The starting design is a 68-residue, three-helix minibinder set against a DUF3788 domain-containing protein from Bacillota.

Target sequence: MENIKREELEKLVEIDKVNTFYNIVNEITKLYDMEQVWNNGGKKWTYEYKFRKSGKTLCAFYFKDNTLGFMIIFGKDERSKLEEIRNELSSDVLETYDNAQTYHDGKWVMFDITDNSILEDLKKLLLIKRKPNRK

Starting design: EPFPFDLNDEESLFFALFWAEERVQDVSGEDAERLRAEAEELVALYREGEPVPLERLERLIRILISRQ

Backbone model:
Amino acid sequence: MENIKREELEKLVEIDKVNTFYNIVNEITKLYDMEQVWNNGGKKWTYEYKFRKSGKTLCAFYFKDNTLGFMIIFGKDERSKLEEIRNELSSDVLETYDNAQTYHDGKWVMFDITDNSILEDLKKLLLIKRKPNRK
Amino acid sequence: EPFPFDLNDEESLFFALFWAEERVQDVSGEDAERLRAEAEELVALYREGEPVPLERLERLIRILISRQ
Repeated sequence: MENIKREELEKLVEIDKVNTFYNIVNEITKLYDMEQVWNNGGKKWTYEYKFRKSGKTLCAFYFKDNTLGFMIIFGKDERSKLEEIRNELSSDVLETYDNAQTYHDGKWVMFDITDNSILEDLKKLLLIKRKPNRK
Repeated sequence: EPFPFDLNDEESLFFALFWAEERVQDVSGEDAERLRAEAEELVALYREGEPVPLERLERLIRILISRQ
């Protein structure tokens, strides 16, 4: 799928959410050298934007009308690592994490992104999944 | 073991397809290309808003689970 232009994103969400999306993408890009791929979002979403390396997904963003989501999946070992740093995470992030459903071998955590307020927590969660490979 | 997804639920269907897309990358051996092609076809139907053949998806997921 070709790159989705800002104008297309602005048709779905407020400009502030579009700016937040680009800021978070830029921050992740500074830490991780990975493929960044746009996909159609299917019935549930309009667009999907994934960070992947060697066929494995680090995280993904999802767009639909008035909604920007950020998804990260925690396997069994990663959930154990999260418990070790629980006291470093905000209550809002933990509430989202604790309410997320576990399917077979993964806990599927979808964050509703409205601004940059949880960005530093998101970086901590990504570190659980992968050590930065840039710089 | 019970089947881990409710494929008649839209959210569960989304997660099942995402899961299958990820797990098929771990498959090795002679069937690997066939299984990746099946996952790719099912995911493409979903991404284009087309009906997903749920029996095919269930069969694929059961194979992938058995190979873990």

The binder's first helix lies across the target's strands. Its Phe14, Phe15, Phe18 and Trp19 cover a largely aromatic patch that includes target Tyr62, Met71, Tyr103 and Trp108, while its Glu21, Glu22 and Asp26 meet target Lys50, Thr57 and Lys56. The second helix reaches target Asn39 to Gly42, and both ends of the binder approach target His104.

All structures here are models, and every verdict on binding is a prediction drawn from them, not a measurement. Each variant is built on the best design so far, called the template, and swaps always refer to binder residues.

## Variant 1: F5Y and R47E

Phe5, in the opening loop, rests on target Tyr103. Arg47, on the second helix, lies against target Asn39 and Asn40 and forms a salt bridge with target Glu48, near target Lys50.

Grafting both swaps onto the template is predicted to loosen its grip greatly. No reliable pose emerges. Glu47 would face a like charge in target Glu48, though the added hydroxyl of Tyr5 may also contribute.

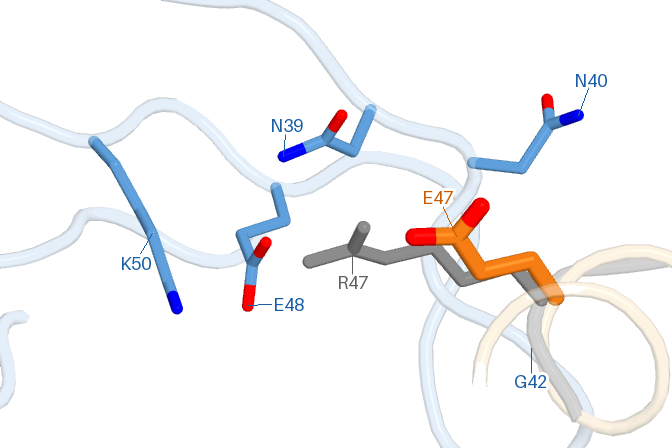
R47E on the template's pose by target Asn39, Asn40, Gly42, Glu48 and Lys50, with the old side chain gray, the new orange and target residues blue. These views use one predicted model apiece and draw its polar contacts as dashes; some don't hold up in repeat predictions, and the text doesn't count them.

## Variant 2: F15V and R47G

Phe15, on the first helix, contacts target Tyr103 and Trp108, while Arg47 pairs with target Glu48.

The predicted effect on binding is essentially nothing, and the template stays. Val15 reaches both rings despite its smaller size, but Gly47 gives up the salt bridge. Binder Phe5 shifts from target Tyr103 to His104, and binder Phe14 leaves target Lys44 and Met71. A gain at one position could be masking a loss at the other.

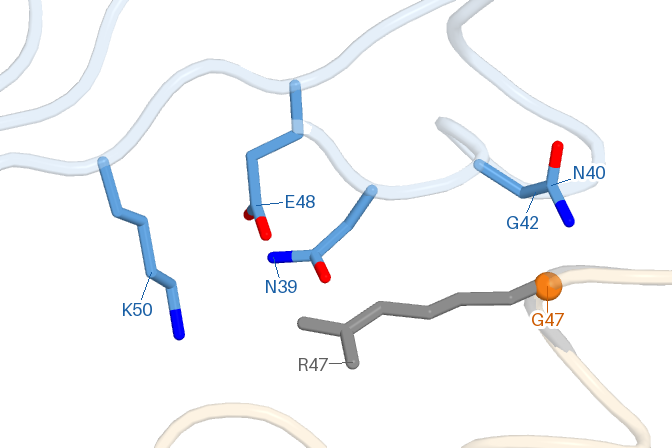
R47G beside target Asn39, Asn40, Gly42, Glu48 and Lys50.

## Variant 3: P4R and R47S

Pro4, in the opening loop, sits against target His104, and Arg47 supplies its salt bridge.

The predicted direction for binding is downward. Arg4 only grazes the histidine, and Ser47 offers just a backbone hydrogen bond to target Gly42. Binder Gln68 also loses its hydrogen bonds to target His104 and Asp105. Either swap could be responsible.

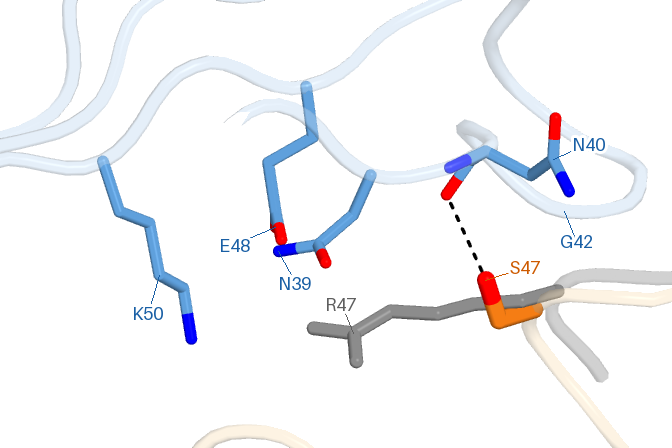
R47S with target Asn39, Asn40, Gly42, Glu48 and Lys50.

## Variant 4: E48P and I65K

Binder Glu48, on the second helix, hydrogen-bonds to target Asn40. Ile65, on the third, leans on target His104.

Together the swaps are expected to weaken the hold severely, and the model finds no convincing placement. Proline can distort a helix, while lysine puts a charge where a nonpolar side chain met a ring. Both are plausible causes.

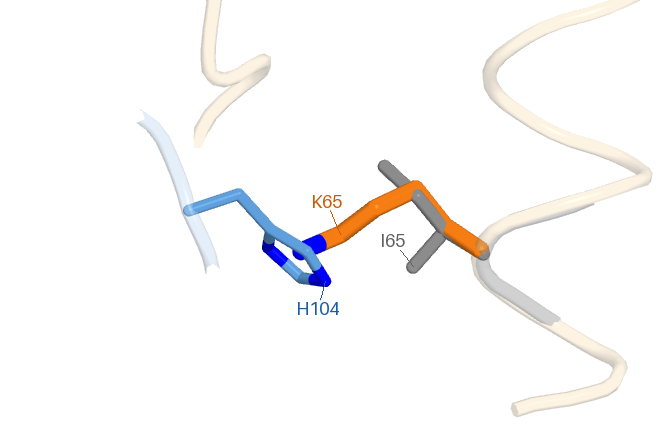
I65K drawn on the template's pose next to target His104.

## Variant 5: S12E and E30P

Ser12, on the first helix, only brushes target Tyr103. Glu30, in a loop, has no lasting contact with the target.

This pair improves predicted binding and becomes the template. Glu12 now lies against Tyr103, probably because its longer side chain can reach the ring. Pro30 stays clear of the target, so any benefit from it would be indirect, perhaps a stiffer loop.

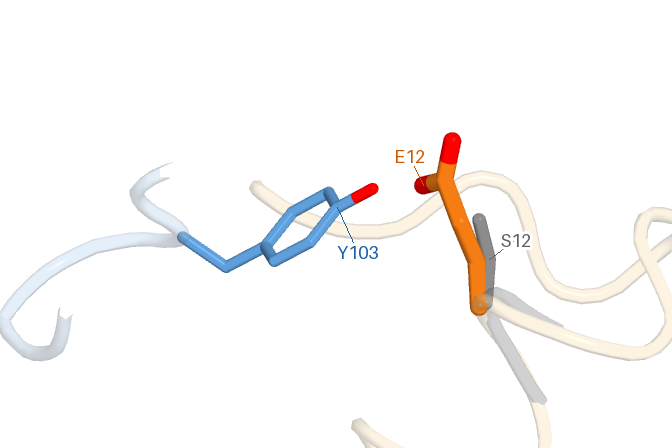
S12E beside target Tyr103.

## Variant 6: Q25A and R47G

Gln25, late in the first helix, touches target Gly55. Arg47 again starts out paired with target Glu48.

Predicted binding heads steeply downward. Ala25 keeps its contact, whereas Gly47 hardly reaches target Asn40 and Gly42. The missing arginine is the visible loss, but the same swap was tolerated alongside Val15 in variant 2, so its cost may depend on context.

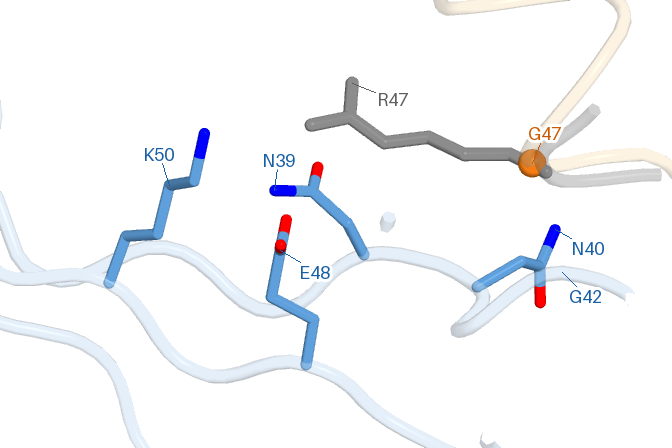
R47G near target Asn39, Asn40, Gly42, Glu48 and Lys50.

## Variant 7: E11M and Y46H

In this template Glu11, on the first helix, forms a salt bridge with target Lys44. Tyr46, on the second, covers target Gly42.

Adding these swaps loosens the modelled grip. Met11 lies along the lysine without a polar bond, and the smaller His46 merely skims target Gly42 and Lys43. Either loss could account for the decline.

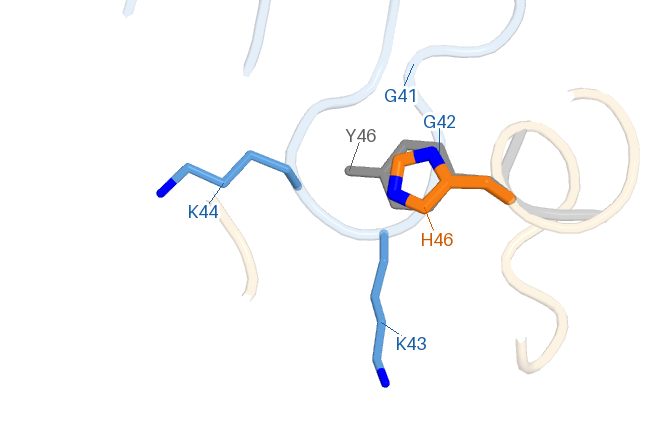
Y46H beside target Gly41, Gly42, Lys43 and Lys44.

## Variant 8: E11L and E12T

Glu11 pairs with target Lys44, and its neighbor Glu12 rests on target Tyr103.

The variant is computed to bind less well. Leu11 touches the lysine but cannot bond to its charged tip, and Thr12 scarcely reaches the tyrosine. Together with variant 7, this suggests that nonpolar contact alone serves Lys44 poorly.

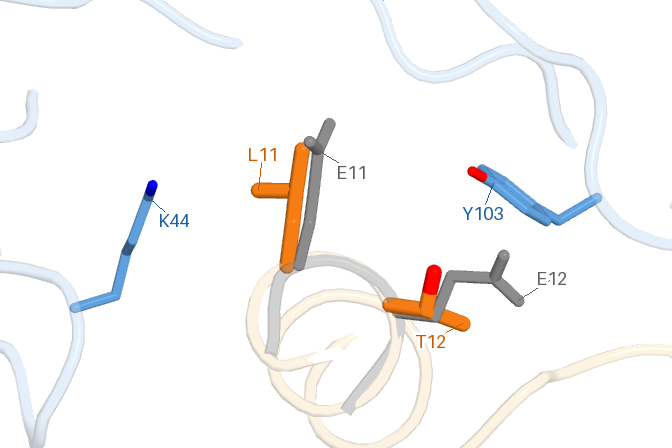
E11L and E12T with target Lys44 and Tyr103.

## Variant 9: F15V, E22D, Q25G and L35M

On the first helix, Phe15 meets target Tyr103 and Trp108, Glu22 hydrogen-bonds to target Thr57 and its backbone, and Gln25 touches target Gly55. Leu35, on the second helix, makes no steady target contact.

Predicted binding moves upward, and all four swaps enter the template. Asp22 keeps the Thr57 bonds and adds a salt bridge to target Arg52. Val15 retains both ring contacts, Gly25 largely withdraws, and Met35 remains uninvolved.

Binder Phe5 gains target His104, and binder Phe14 moves from target Trp45 to Trp108, which binder Trp19 leaves. The smaller valine may allow this repacking, though no swap can be credited alone.

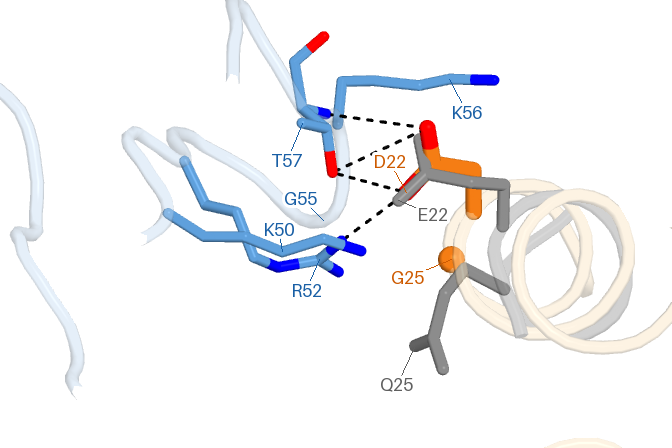
E22D and Q25G among target Lys50, Arg52, Gly55, Lys56 and Thr57.

## Variant 10: E10K and E21H

Both positions are on the first helix. Glu10 now only grazes target Lys43, while Glu21 forms a salt bridge with target Lys50.

These swaps are predicted to loosen the grip drastically, leaving no dependable pose. The likely reason is electrostatic: two acids disappear and a positive charge arrives opposite a lysine-rich surface.

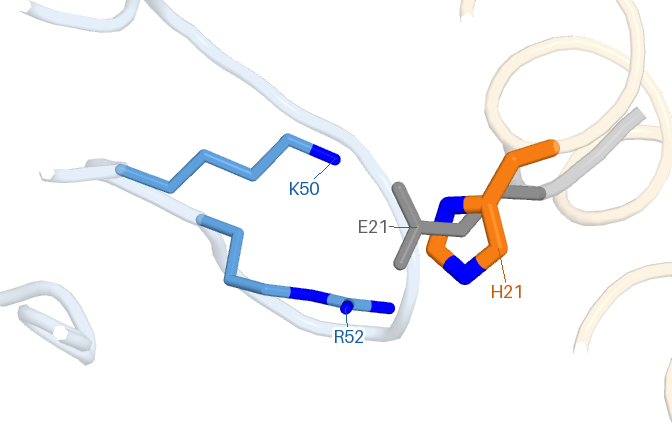
E21H beside target Lys50 and Arg52.

## Variant 11: E11Q and I61V

Glu11 holds target Lys44 through a salt bridge. Ile61, on the third helix, has no persistent target contact.

The pair improves computed binding and is carried forward. Gln11 hydrogen-bonds to Lys44 and also touches target Tyr103, while binder Phe18 loses contact with target Lys50. The lysine seems content with a neutral polar partner, although Val61, still off the interface, may contribute indirectly.

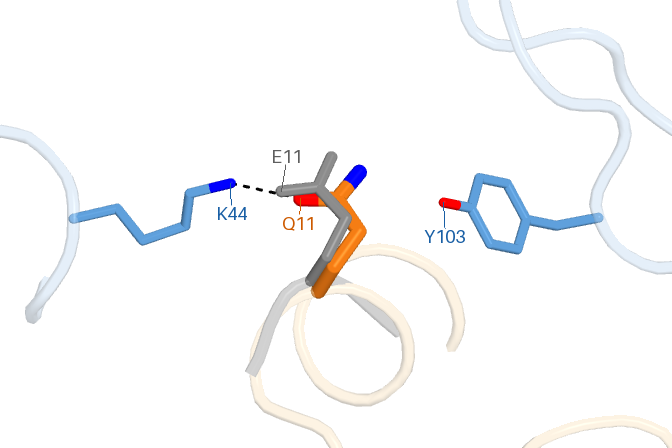
E11Q with target Lys44 and Tyr103.

## Variant 12: E21M and R47Q

Glu21 pairs with target Lys50 and lies against target Arg52. Arg47 pairs with target Glu48, contacts target Asn39 and Asn40, and makes a backbone hydrogen bond to target Gly42.

The expected direction is sharply downward, with no trustworthy pose. Neither replacement is charged, so the simultaneous removal of two salt bridges is the probable cause.

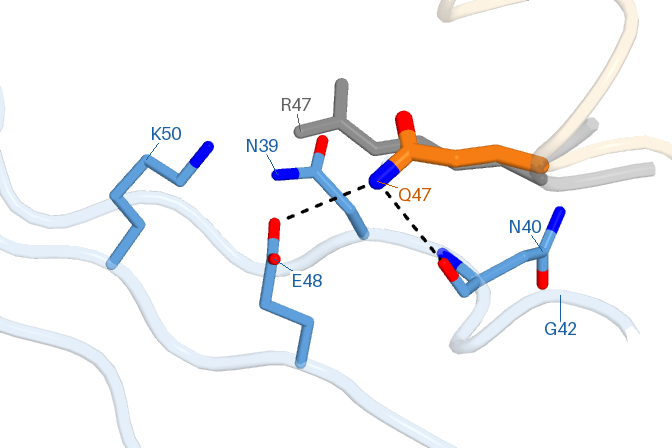
R47Q beside target Asn39, Asn40, Gly42, Glu48 and Lys50.

## Variant 13: P4L, E10N, G25E and G49V

Pro4 rests on target His104. Glu10 and the loop residue Gly49 brush target Lys43, and Gly25 brushes target Gly55.

Grafting on all four greatly weakens the predicted hold, and the complex cannot be placed with confidence. The slight original contacts explain little. Replacing a loop proline and a loop glycine may disturb the backbone's shape.

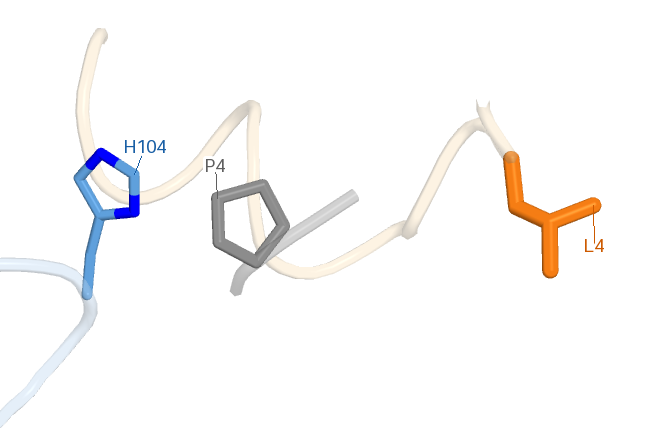
P4L drawn on the template's pose beside target His104.

## Variant 14: V15F and D22E

Both swaps restore starting residues. Val15 contacts target Tyr103 and Trp108, and Asp22 bonds to target Arg52 and Thr57.

Predicted binding is much reduced. Both new residues keep those contacts, and binder Arg23 even gains a salt bridge to target Asp105. However, binder Phe5 loses target His104 and binder Phe14 loses target Trp108, undoing gains from variant 9. The larger side chains may hold their neighbors away from the surface.

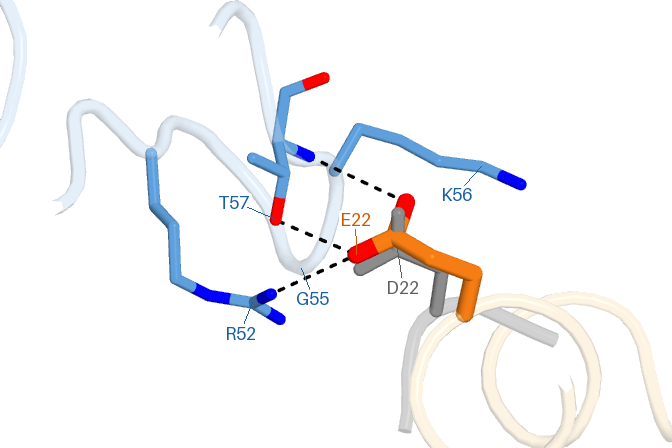
D22E among target Arg52, Gly55, Lys56 and Thr57.

## Variant 15: F5L and E48R

Phe5 spans target Tyr103 and His104, and binder Glu48 hydrogen-bonds to target Asn40.

The modelled trend in binding is strongly downward. Leu5 reaches only the tyrosine, and Arg48 finds no stable partner. Binder Pro4 also leaves target His104, and binder Arg47 loses its backbone bond to target Gly42. The interface appears to loosen at both edges.

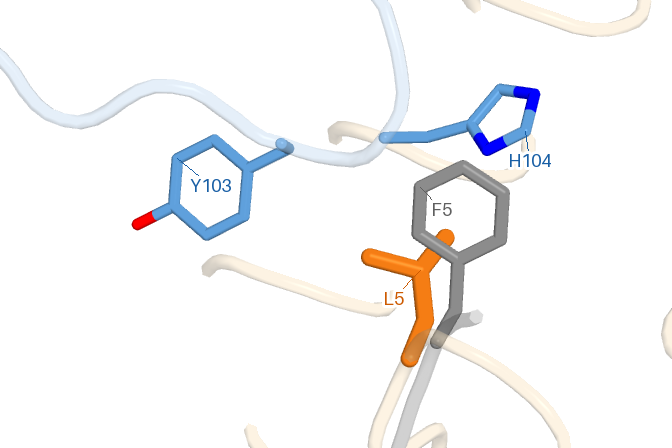
F5L with target Tyr103 and His104.

## Variant 16: Q11E, F14M, V15F and I65A

Gln11 bonds to target Lys44 and touches target Tyr103. Phe14 nestles against target Tyr62, Met71 and Trp108, Val15 meets target Tyr103 and Trp108, and Ile65 touches target His104.

These swaps are expected to slacken the grip considerably. Glu11 regains its salt bridge, Phe15 adds target Met71, and Ala65 still reaches His104. But Met14 touches only target Trp45, while binder Phe5 loses His104 and binder Arg47 slips from target Asn40 and Gly42. Losing the central ring at position 14 probably matters, though it is not tested alone.

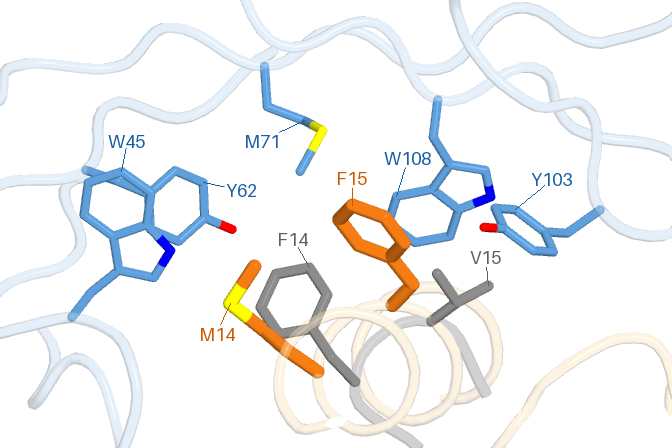
F14M and V15F among target Trp45, Tyr62, Met71, Tyr103 and Trp108.

## Variant 17: F18H and G25A

Phe18, midway along the first helix, now rests on target Trp108. Gly25 makes only glancing contact with target Gly55.

The variant improves predicted binding and takes over as template. His18 stays on Trp108 and adds a hydrogen bond to target Glu48, so a polar ring seems suited to this border between aromatic and charged surface. Ala25, which also favors a helix more than glycine does, settles against target Gly55 and Lys56. Binder Phe14 gains target Lys44, and binder Asp22 gains target Lys56.

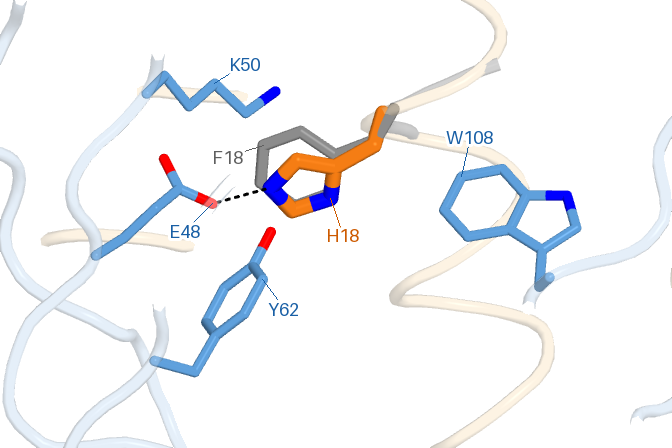
F18H among target Glu48, Lys50, Tyr62 and Trp108.

## Variant 18: Q11R, E12S, V15F and H18F

Gln11 and His18 hydrogen-bond to target Lys44 and Glu48, respectively. Glu12 and Val15 touch target Tyr103, and Val15 and His18 touch target Trp108.

Computed binding falls steeply. Arg11 brings a like charge to Lys44, and Ser12 nearly loses Tyr103. Phe18 touches more residues but cannot hydrogen-bond to Glu48. Phe15 keeps both ring contacts, yet its return again coincides with binder Phe5 leaving target His104. Several losses probably add up.

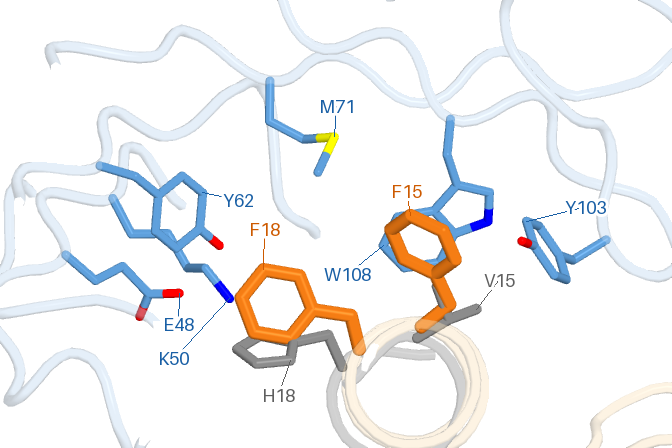
H18F and V15F among target Glu48, Lys50, Tyr62, Met71, Tyr103 and Trp108.

## What the target asks of a binder

The best design overall is variant 17, which has a confidently modelled interface and is predicted to bind far better than the start. It carries E11Q, S12E, F15V, F18H, E22D, Q25A, E30P, L35M and I61V.

Final design: EPFPFDLNDEQELFVALHWAEDRVADVSGPDAERMRAEAEELVALYREGEPVPLERLERLVRILISRQ

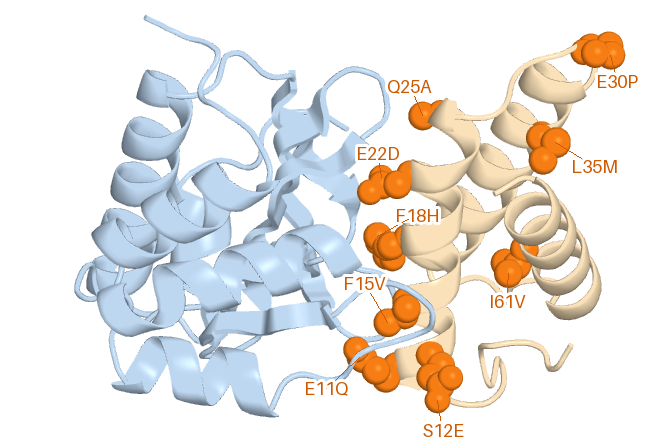
The whole final complex, with the target pale blue, the binder pale orange and side chains that differ from the start as orange spheres.

Because the swaps come in groups, each preference is an inference. On the first helix, the predictions favor Phe14 against the target's aromatic patch, a compact valine at 15, and a histidine at 18 that serves both target Trp108 and Glu48. They favor a polar partner for target Lys44 at position 11, enough reach at 12 to meet target Tyr103, and a small alanine at 25. Binder Glu21, Asp22 and Asp26 supply acids for target Lys50, Arg52 and Lys56.

At the edges, the predictions favor keeping binder Pro4, Phe5, Trp19 and Ile65 around target His104, and binder Tyr46, Arg47 and Glu48 facing the target's Asn39 to Gly42 stretch, with the arginine paired to target Glu48. They disfavor positive charges facing the target's lysines, nonpolar replacements for polar partners, proline at binder position 48, and a return to bulk at 15.